# Nanobody mutations against a ribonuclease P protein

The target was the protein component of ribonuclease P from Phycisphaerales, or possibly one domain of it. Its binding site comprised two helical stretches and a loop.

Target sequence: MNPSPGTPPESEPRRPTYRPKHRLIHNAEFSAVYSAKLKKPAGPIVVFALPNALGHPRLGLSVGRRVGNAVKRNAIKRRLRDAFRLIAADWPAGQTGLDLVIVVRPHDTRPASAYMGLMESAIGRIQATIDKQRQDAGP

Starting nanobody (VHH, 115 residues): QVQLVESGGALVQPGGSLRLSCAASGFTVSSNWMRWYRQAPGKEREWVAGMFPRRGSTSYEDSVKGRFTISRDDARNTVYLQMNSLKPEDTAVYYCNVSRRRLYWGQGTQVTVSS

This is the structural model for those sequences.
Amino acid sequence: MNPSPGTPPESEPRRPTYRPKHRLIHNAEFSAVYSAKLKKPAGPIVVFALPNALGHPRLGLSVGRRVGNAVKRNAIKRRLRDAFRLIAADWPAGQTGLDLVIVVRPHDTRPASAYMGLMESAIGRIQATIDKQRQDAGP
Amino acid sequence: QVQLVESGGALVQPGGSLRLSCAASGFTVSSNWMRWYRQAPGKEREWVAGMFPRRGSTSYEDSVKGRFTISRDDARNTVYLQMNSLKPEDTAVYYCNVSRRRLYWGQGTQVTVSS
């Protein structure tokens, strides 16, 4: 005997205000990431990063009006978040976390898989920079 | 105990090919960011290639794109770097790397491209 179908569709109770553990929300969080001066471009995006102590990544997006209208900007945001969720799900246990801010330049909207490749390329180069700094401090 | 052991470095002529191996123990290569670096004499160690965990997405430094390929054999817990169309500029000690709570490096393997 199967359970009843899902929740009532018309009025979902609003949960108390919460911040998803993988999102950057506050201006101070964005400012901290920018101030680290650790960034790598990948096609139409620039990924800024700041190591964190959380053991997982967090994401903030900056998609300005020059990118397009609200429909286009929201489509890009959705696809970037979809790509990020896969990256976060595969974040290695014990790996230093990164606060990431992605700044988007004007471009034609791409599939989430394309954004995932761009993000992974930028993150890989960011991590290489971090590793070099650790190497310079000695083994 | 995390351990990385590189092998396969050799002297080769320009245009030649080599495959480097990085045998890992103490962790699973498929669950970690695996990377190759190299260090030429008198130069800083530079990133060459990386492989993301699980799905295994790859990334490369611009000067090696199209010539080098990172791959892994999960059953042997080993990461590879296939190097084709080798140039004298590729001469370096090549290091395998994993970043966990700290950085772990192998001892390196020497690649020399010379006629």
């Amino acid at each position: 005997m199967n359970p009843s179908p899902g929740t009532p569709p018309e009025s979902e109770p609003r949960r108390p205000t919460y911040r998803p553990k993988h999102r950057l929300i506050h201006n101070a969080e964005f400012s901290a990431v920018y101030s680290a001066k650790l960034k790598k471009p990948a096609g139409p995006i620039v990924v800024f990063a700041l190591p964190n102590a959380l053991g997982h990544p967090r994401l903030g997006l900056s998609v300005g009006r020059r990118v397009g209208n609200a429909v286009k900007r929201n489509a890009i945001k959705r696809r970037l978040r979809d790509a990020f969720r896969l990256i976060a799900a595969d974040w290695p246990a014990g790996q230093t976390g990164l606060d990431l801010v992605i700044v988007v330049r004007p471009h034609d909207t791409r599939p989430a898989s394309a954004y995932m490749g761009l993000m992974e390329s930028a993150i890989g180069r960011i991590q290489a920079t971090i590793d070099k700094q650790r190497q310079d401090a000695g083994p | 105990q995390v351990q990385l052991v590189e092998s396969g470095g050799a002297l080769v002529q320009p245009g030649g090919s080599l495959r480097l191996s990085c045998a890992a123990s103490g962790f699973t290569v498929s669950s970690n960011w695996m990377r190759w670096y190299r260090q030429a004499p008198g130069k800083e160690r530079e990133w060459v290639a990386g492989m993301f965990p699980r799905r295994g997405s790859t990334s490369y430094e611009d000067s090696v794109k199209g010539r080098f390929t990172i791959s892994r054999d999960d059953a042997r817990n080993t990461v590879y770097l296939q190097m084709n169309s080798l140039k004298p500029e590729d001469t370096a000690v090549y290091y395998c790397n994993v970043s966990r709570r700290r950085l772990y490096w192998g001892q390196g393997t020497q690649v020399t491209v010379s006629s």

Every structure and binding effect described here was computed, and none was measured. Residues are numbered sequentially along each chain, without an antibody numbering scheme.

On the target, the helical stretches included L86 to D90 and M116 to R134, and the loop ran from P92 to T96. The nanobody's CDR2 faced the acidic target residues D90 and E120, CDR1 reached I123, Q127 and D131, and CDR3 lay against the loop and D131. Each variant carried one nanobody mutation, made on the best design so far and compared with it.

## L103Y

L103Y in CDR3 left predicted affinity about the same. Leucine had rested against target D131, while tyrosine hydrogen-bonded to target Q127, D131 and R134. These extra bonds brought no evident benefit, and the starting design was retained.

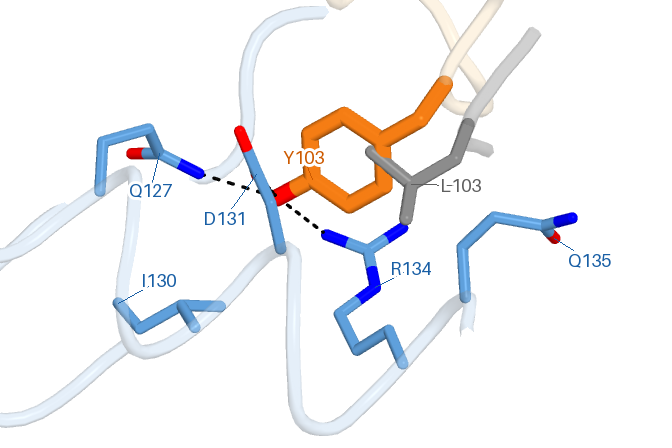
L103Y is shown near target Q127, D131 and R134, with the old side chain gray, the new one orange and target residues blue, as in all the close-ups. Only one of the repeated predictions is pictured each time, with dashes for its possible hydrogen bonds; the text follows the consensus of the predictions, so the two can differ.

## S99Q

S99Q in CDR3 was predicted to strengthen binding. Serine had hydrogen-bonded to target Q95. Glutamine kept that bond, lay against Q95, and also bonded to target T96, including its backbone. Its longer reach probably suited this polar loop. Nanobody W105 also gained contact with target G138. The variant became the best design so far.

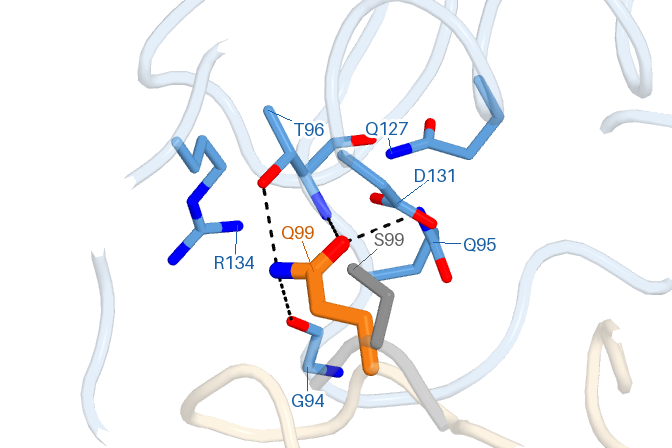
S99Q is shown with target G94, Q95 and T96.

## S57Y

With S57Y in CDR2, predicted affinity was lower. Serine's hydrogen bond to target E120 gave way to a ring lying against target M116 and E120. Nanobody Q99 also lost its bond to the target T96 backbone, and W105 its contact with target G138. The added bulk seemed a poor substitute for a hydrogen bond, and serine stayed.

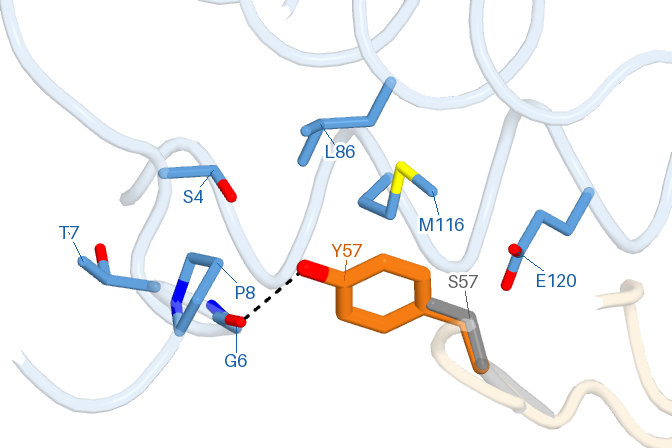
S57Y is shown near target M116 and E120, with the old binder laid onto the new pose.

## F52Y

F52Y in CDR2 gave a poorer predicted binder. Phenylalanine had touched target I87, E120 and I123. Tyrosine hydrogen-bonded to the I87 backbone and met target D90, but lost I123. The hydroxyl may have been hard to accommodate in this partly hydrophobic spot, even with a bonding partner. The mutation was dropped.

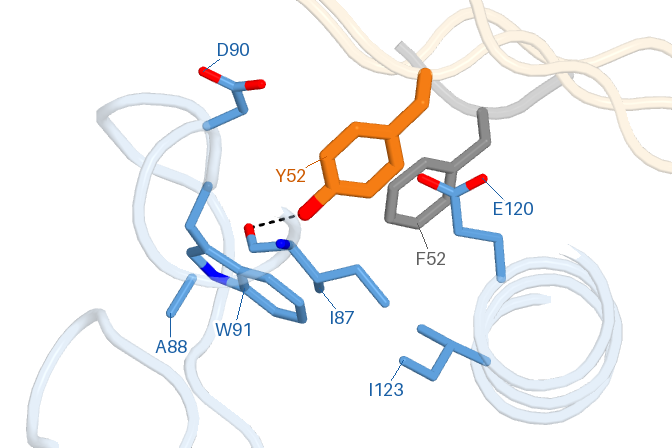
F52Y is shown among target I87, D90, E120 and I123.

## R54W

R54W in CDR2 was predicted to weaken binding. Tryptophan still touched target D90 but could not reproduce arginine's salt bridge to it. Losing positive charge beside a carboxylate was the likely cost, and arginine was kept.

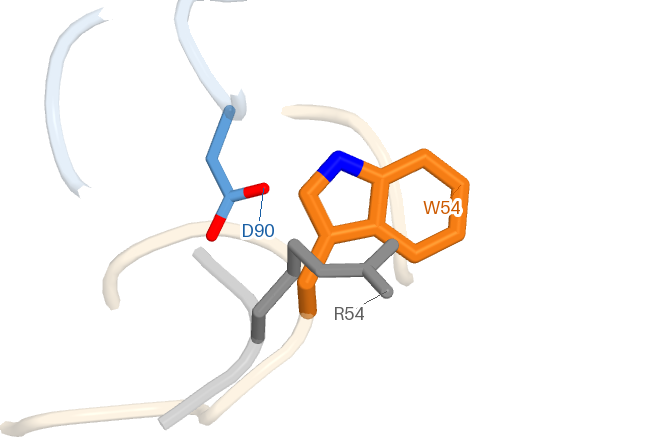
R54W is shown beside target D90.

## R100A

Predicted affinity was essentially unchanged by R100A in CDR3. Both residues only grazed target G94 and Q95, so the arginine side chain apparently contributed little. Nanobody Q99's bond to the target T96 backbone and W105's contact with target G138 disappeared without clear penalty. The mutation was not carried forward.

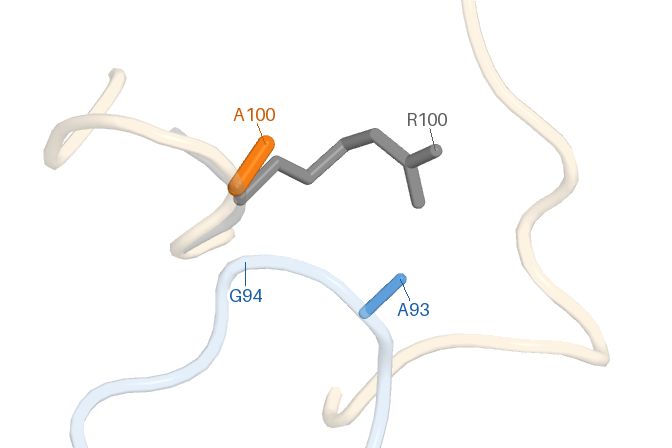
R100A is shown near target A93 and G94.

## S57N

The CDR2 variant S57N was predicted to bind about as tightly as the best design so far. Asparagine preserved serine's hydrogen bond to target E120 and also nestled against that residue. A short polar group seemed sufficient, and serine remained.

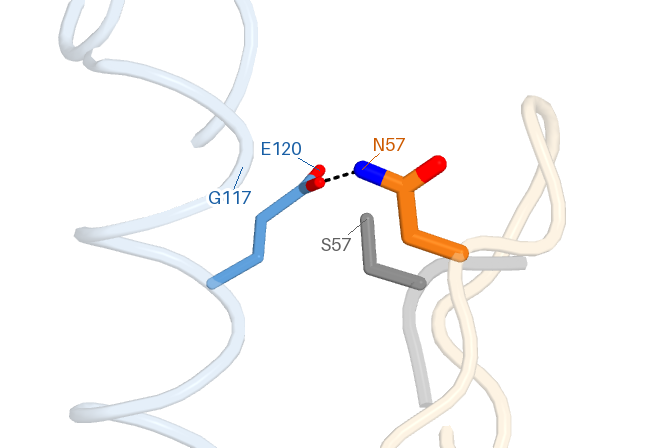
S57N is shown with target G117 and E120.

## S57Q

The S57Q variant was predicted to bind more weakly and was discarded. Glutamine touched target E120 without hydrogen-bonding to it, and nanobody Q99 lost its bond to the target T96 backbone. Serine and asparagine both bonded to E120, whereas glutamine and tyrosine did not, suggesting that this CDR2 position needed a short donor.

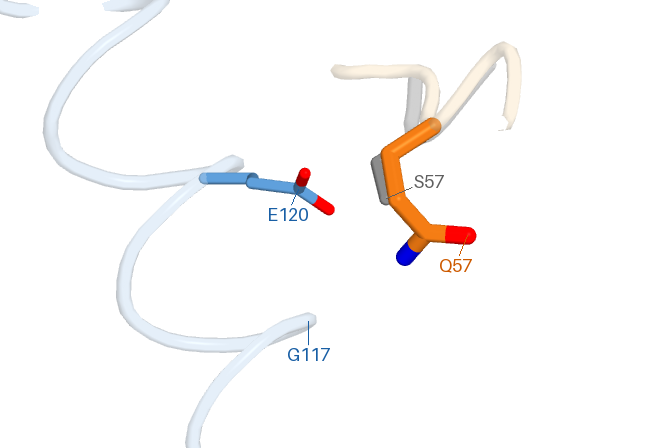
S57Q is shown with target G117 and E120.

## R35I

R35I in CDR1 made predicted affinity much lower. Arginine had formed a salt bridge with target D131, which isoleucine has neither the charge nor the length to make. The variant could not be placed reliably on the target, so its contacts were unknown. The salt bridge had probably been an anchor, and arginine stayed.

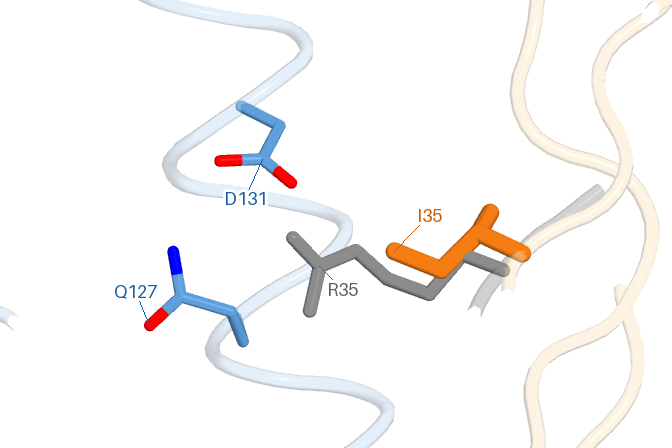
R35I is shown with target Q127 and D131.

## R101G

Predicted affinity was higher with R101G in CDR3. In the best design so far, arginine only brushed target G94, although the starting design had shown a backbone-to-backbone hydrogen bond there. Glycine restored that bond, plausibly because its flexibility let the main chains approach.

Elsewhere, nanobody R45 met target Q135 and L103 met target R134, while W105 left target G138 and E44 came near the like-charged target D136. R101G was carried forward with S99Q.

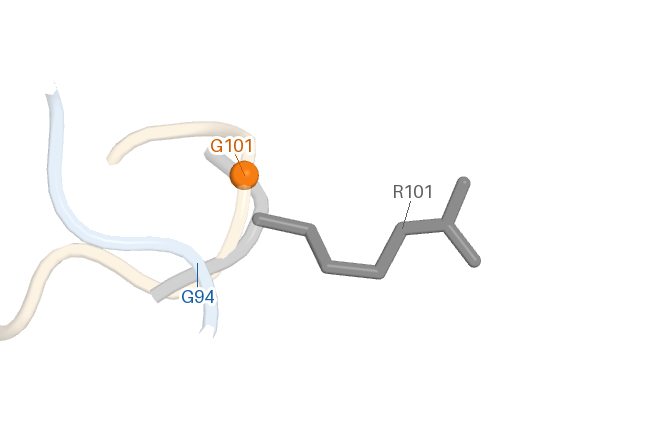
R101G is shown beside target G94.

## W33R

W33R in CDR1 gave a far poorer predicted binder and was dropped. Tryptophan had spanned target W91, Q95, I123, G124 and Q127, linking loop and helix. With arginine, the modelled complex was too uncertain to interpret. A flexible, charged chain presumably could not replace the broad ring on this partly hydrophobic surface.

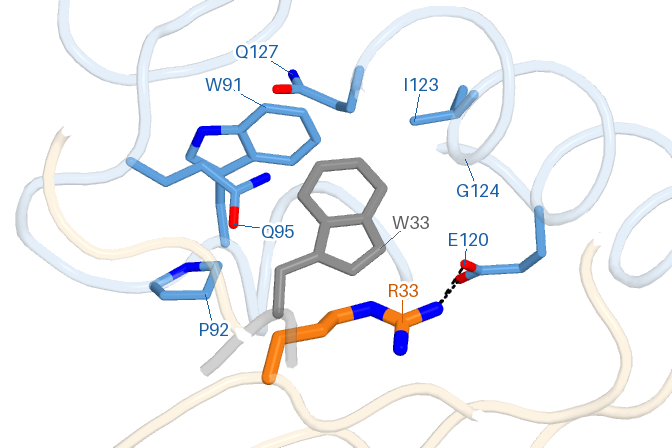
W33R is shown among target W91, Q95, I123, G124 and Q127.

## N32I

N32I in CDR1 was predicted to weaken binding. Asparagine had skimmed target P92 and A93, and isoleucine skimmed only P92. Such marginal contacts explained little, though neighboring nanobody W33 lost contact with target Q95, hinting at an indirect effect. Asparagine was retained.

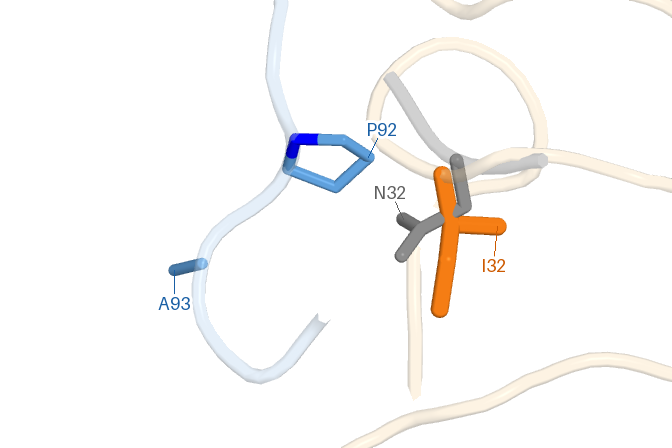
N32I is shown near target P92 and A93.

## R55Y

Predicted affinity was lower after R55Y in CDR2. Arginine had formed salt bridges with target D90 and E120 while resting against target M116. Tyrosine kept only the M116 contact, which suggested that the charge mattered. The mutation was set aside.

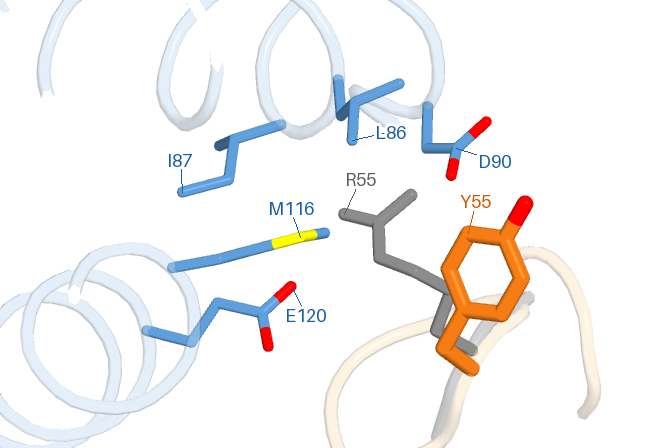
R55Y is shown with target D90, M116 and E120.

## R55I

R55I, at the same CDR2 position, gave a poorer predicted binder. Isoleucine held no stable contact with the target, giving up the salt bridges and M116. A new hydrogen bond from nanobody N97 to target D131 did not compensate. Both replacements pointed to a need for positive charge between target D90 and E120, and arginine stayed.

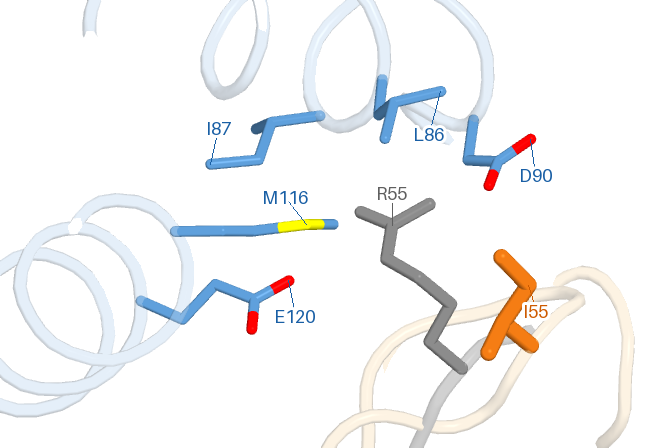
R55I is shown with target D90, M116 and E120.

## L103I

L103I in CDR3 had no clear effect on predicted affinity. Leucine now touched target D131 and R134, and isoleucine touched only R134. Together with the tyrosine variant, this suggested a tolerant position. Leucine remained.

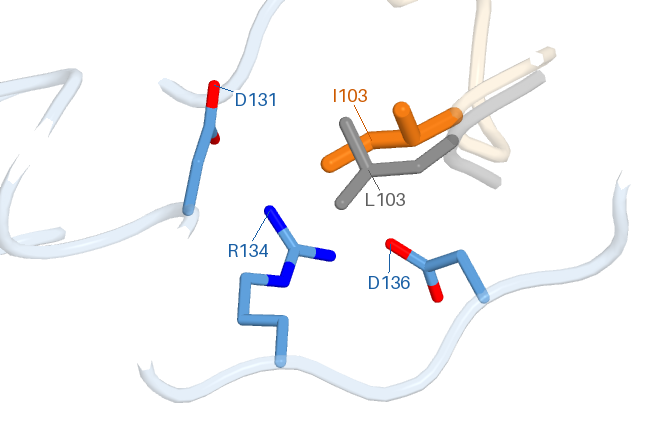
L103I is shown near target D131 and R134.

## G101A

The CDR3 variant G101A was predicted to bind more weakly. Glycine's backbone hydrogen bond to target G94 faded to a glancing contact, and nanobody Q99 lost its bond to the target T96 backbone. Even a methyl group apparently hindered the close approach to the loop, so glycine was kept.

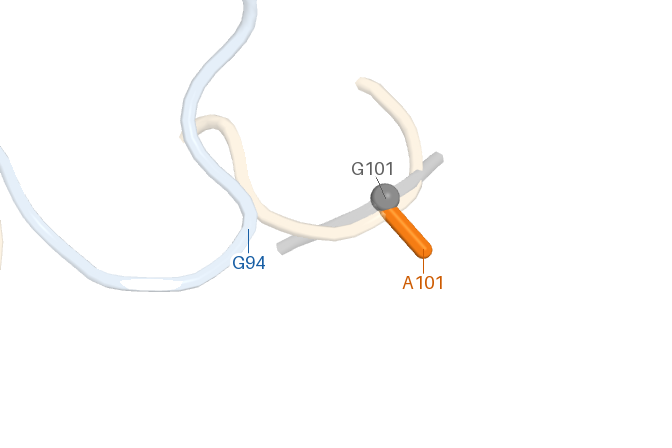
G101A is shown beside target G94.

## F52A

F52A in CDR2 was predicted to strengthen binding greatly. Alanine gave up phenylalanine's contacts with target I87 and I123 and kept only E120. Elsewhere, nanobody R35 gained a hydrogen bond to target Q127 and S59 met target S121, while Y37 no longer pressed against target D131 and R45 left target Q135.

The lost local contacts could not explain the gain. Removing the ring may have let the nanobody settle better against the helix, which would also fit the poorer result with the larger tyrosine. The mutation was kept.

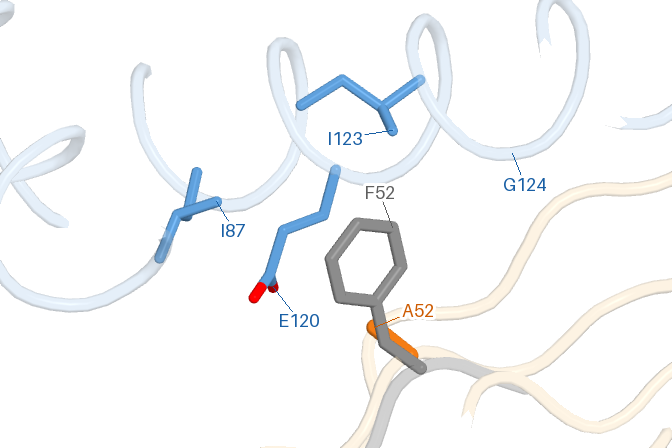
F52A is shown among target I87, E120 and I123.

## The resulting design

The best design overall combined F52A, S99Q and R101G. Its predicted affinity was much higher than that of the starting nanobody, and its interface was modelled with confidence.

Final sequence: QVQLVESGGALVQPGGSLRLSCAASGFTVSSNWMRWYRQAPGKEREWVAGMAPRRGSTSYEDSVKGRFTISRDDARNTVYLQMNSLKPEDTAVYYCNVQRGRLYWGQGTQVTVSS

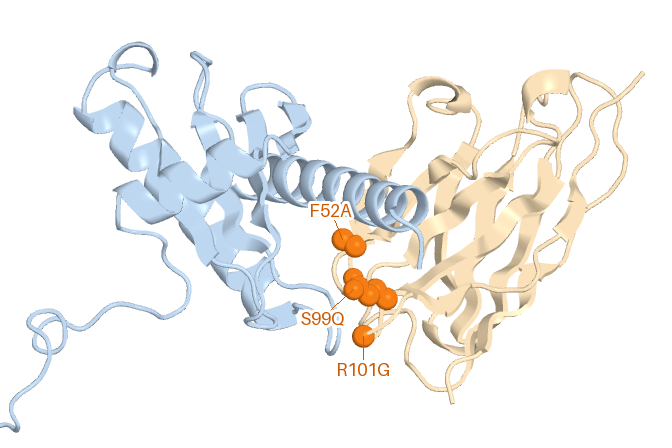
The whole final complex is shown with the target pale blue, the nanobody pale orange and the side chains that differ from the start as orange spheres.

## What the target wanted from a binder

The predictions favored a broad aromatic at nanobody position 33, against target P92, Q95, I123 and Q127, and an arginine at 35, paired with target D131. The replacement tried at each was very costly. Framework Y37 and W47 also met the target helix but were not varied.

In CDR2, the predictions favored arginine at 55, between target D90 and E120, and at 54, near D90, although the latter showed no salt bridge in the final model. Position 57 suited a short hydrogen-bond donor for E120, and position 52 did best with a small side chain.

In CDR3, they favored glutamine at 99 to reach target Q95 and T96, and glycine at 101 for backbone pairing with target G94. Positions 100 and 103 tolerated the changes tried.

The predictions argued against removing positive charges facing the target's acids, placing rings at 52 or long side chains at 57, and putting a side chain at 101 or isoleucine at 32. Extra contacts alone did not reliably raise predicted affinity.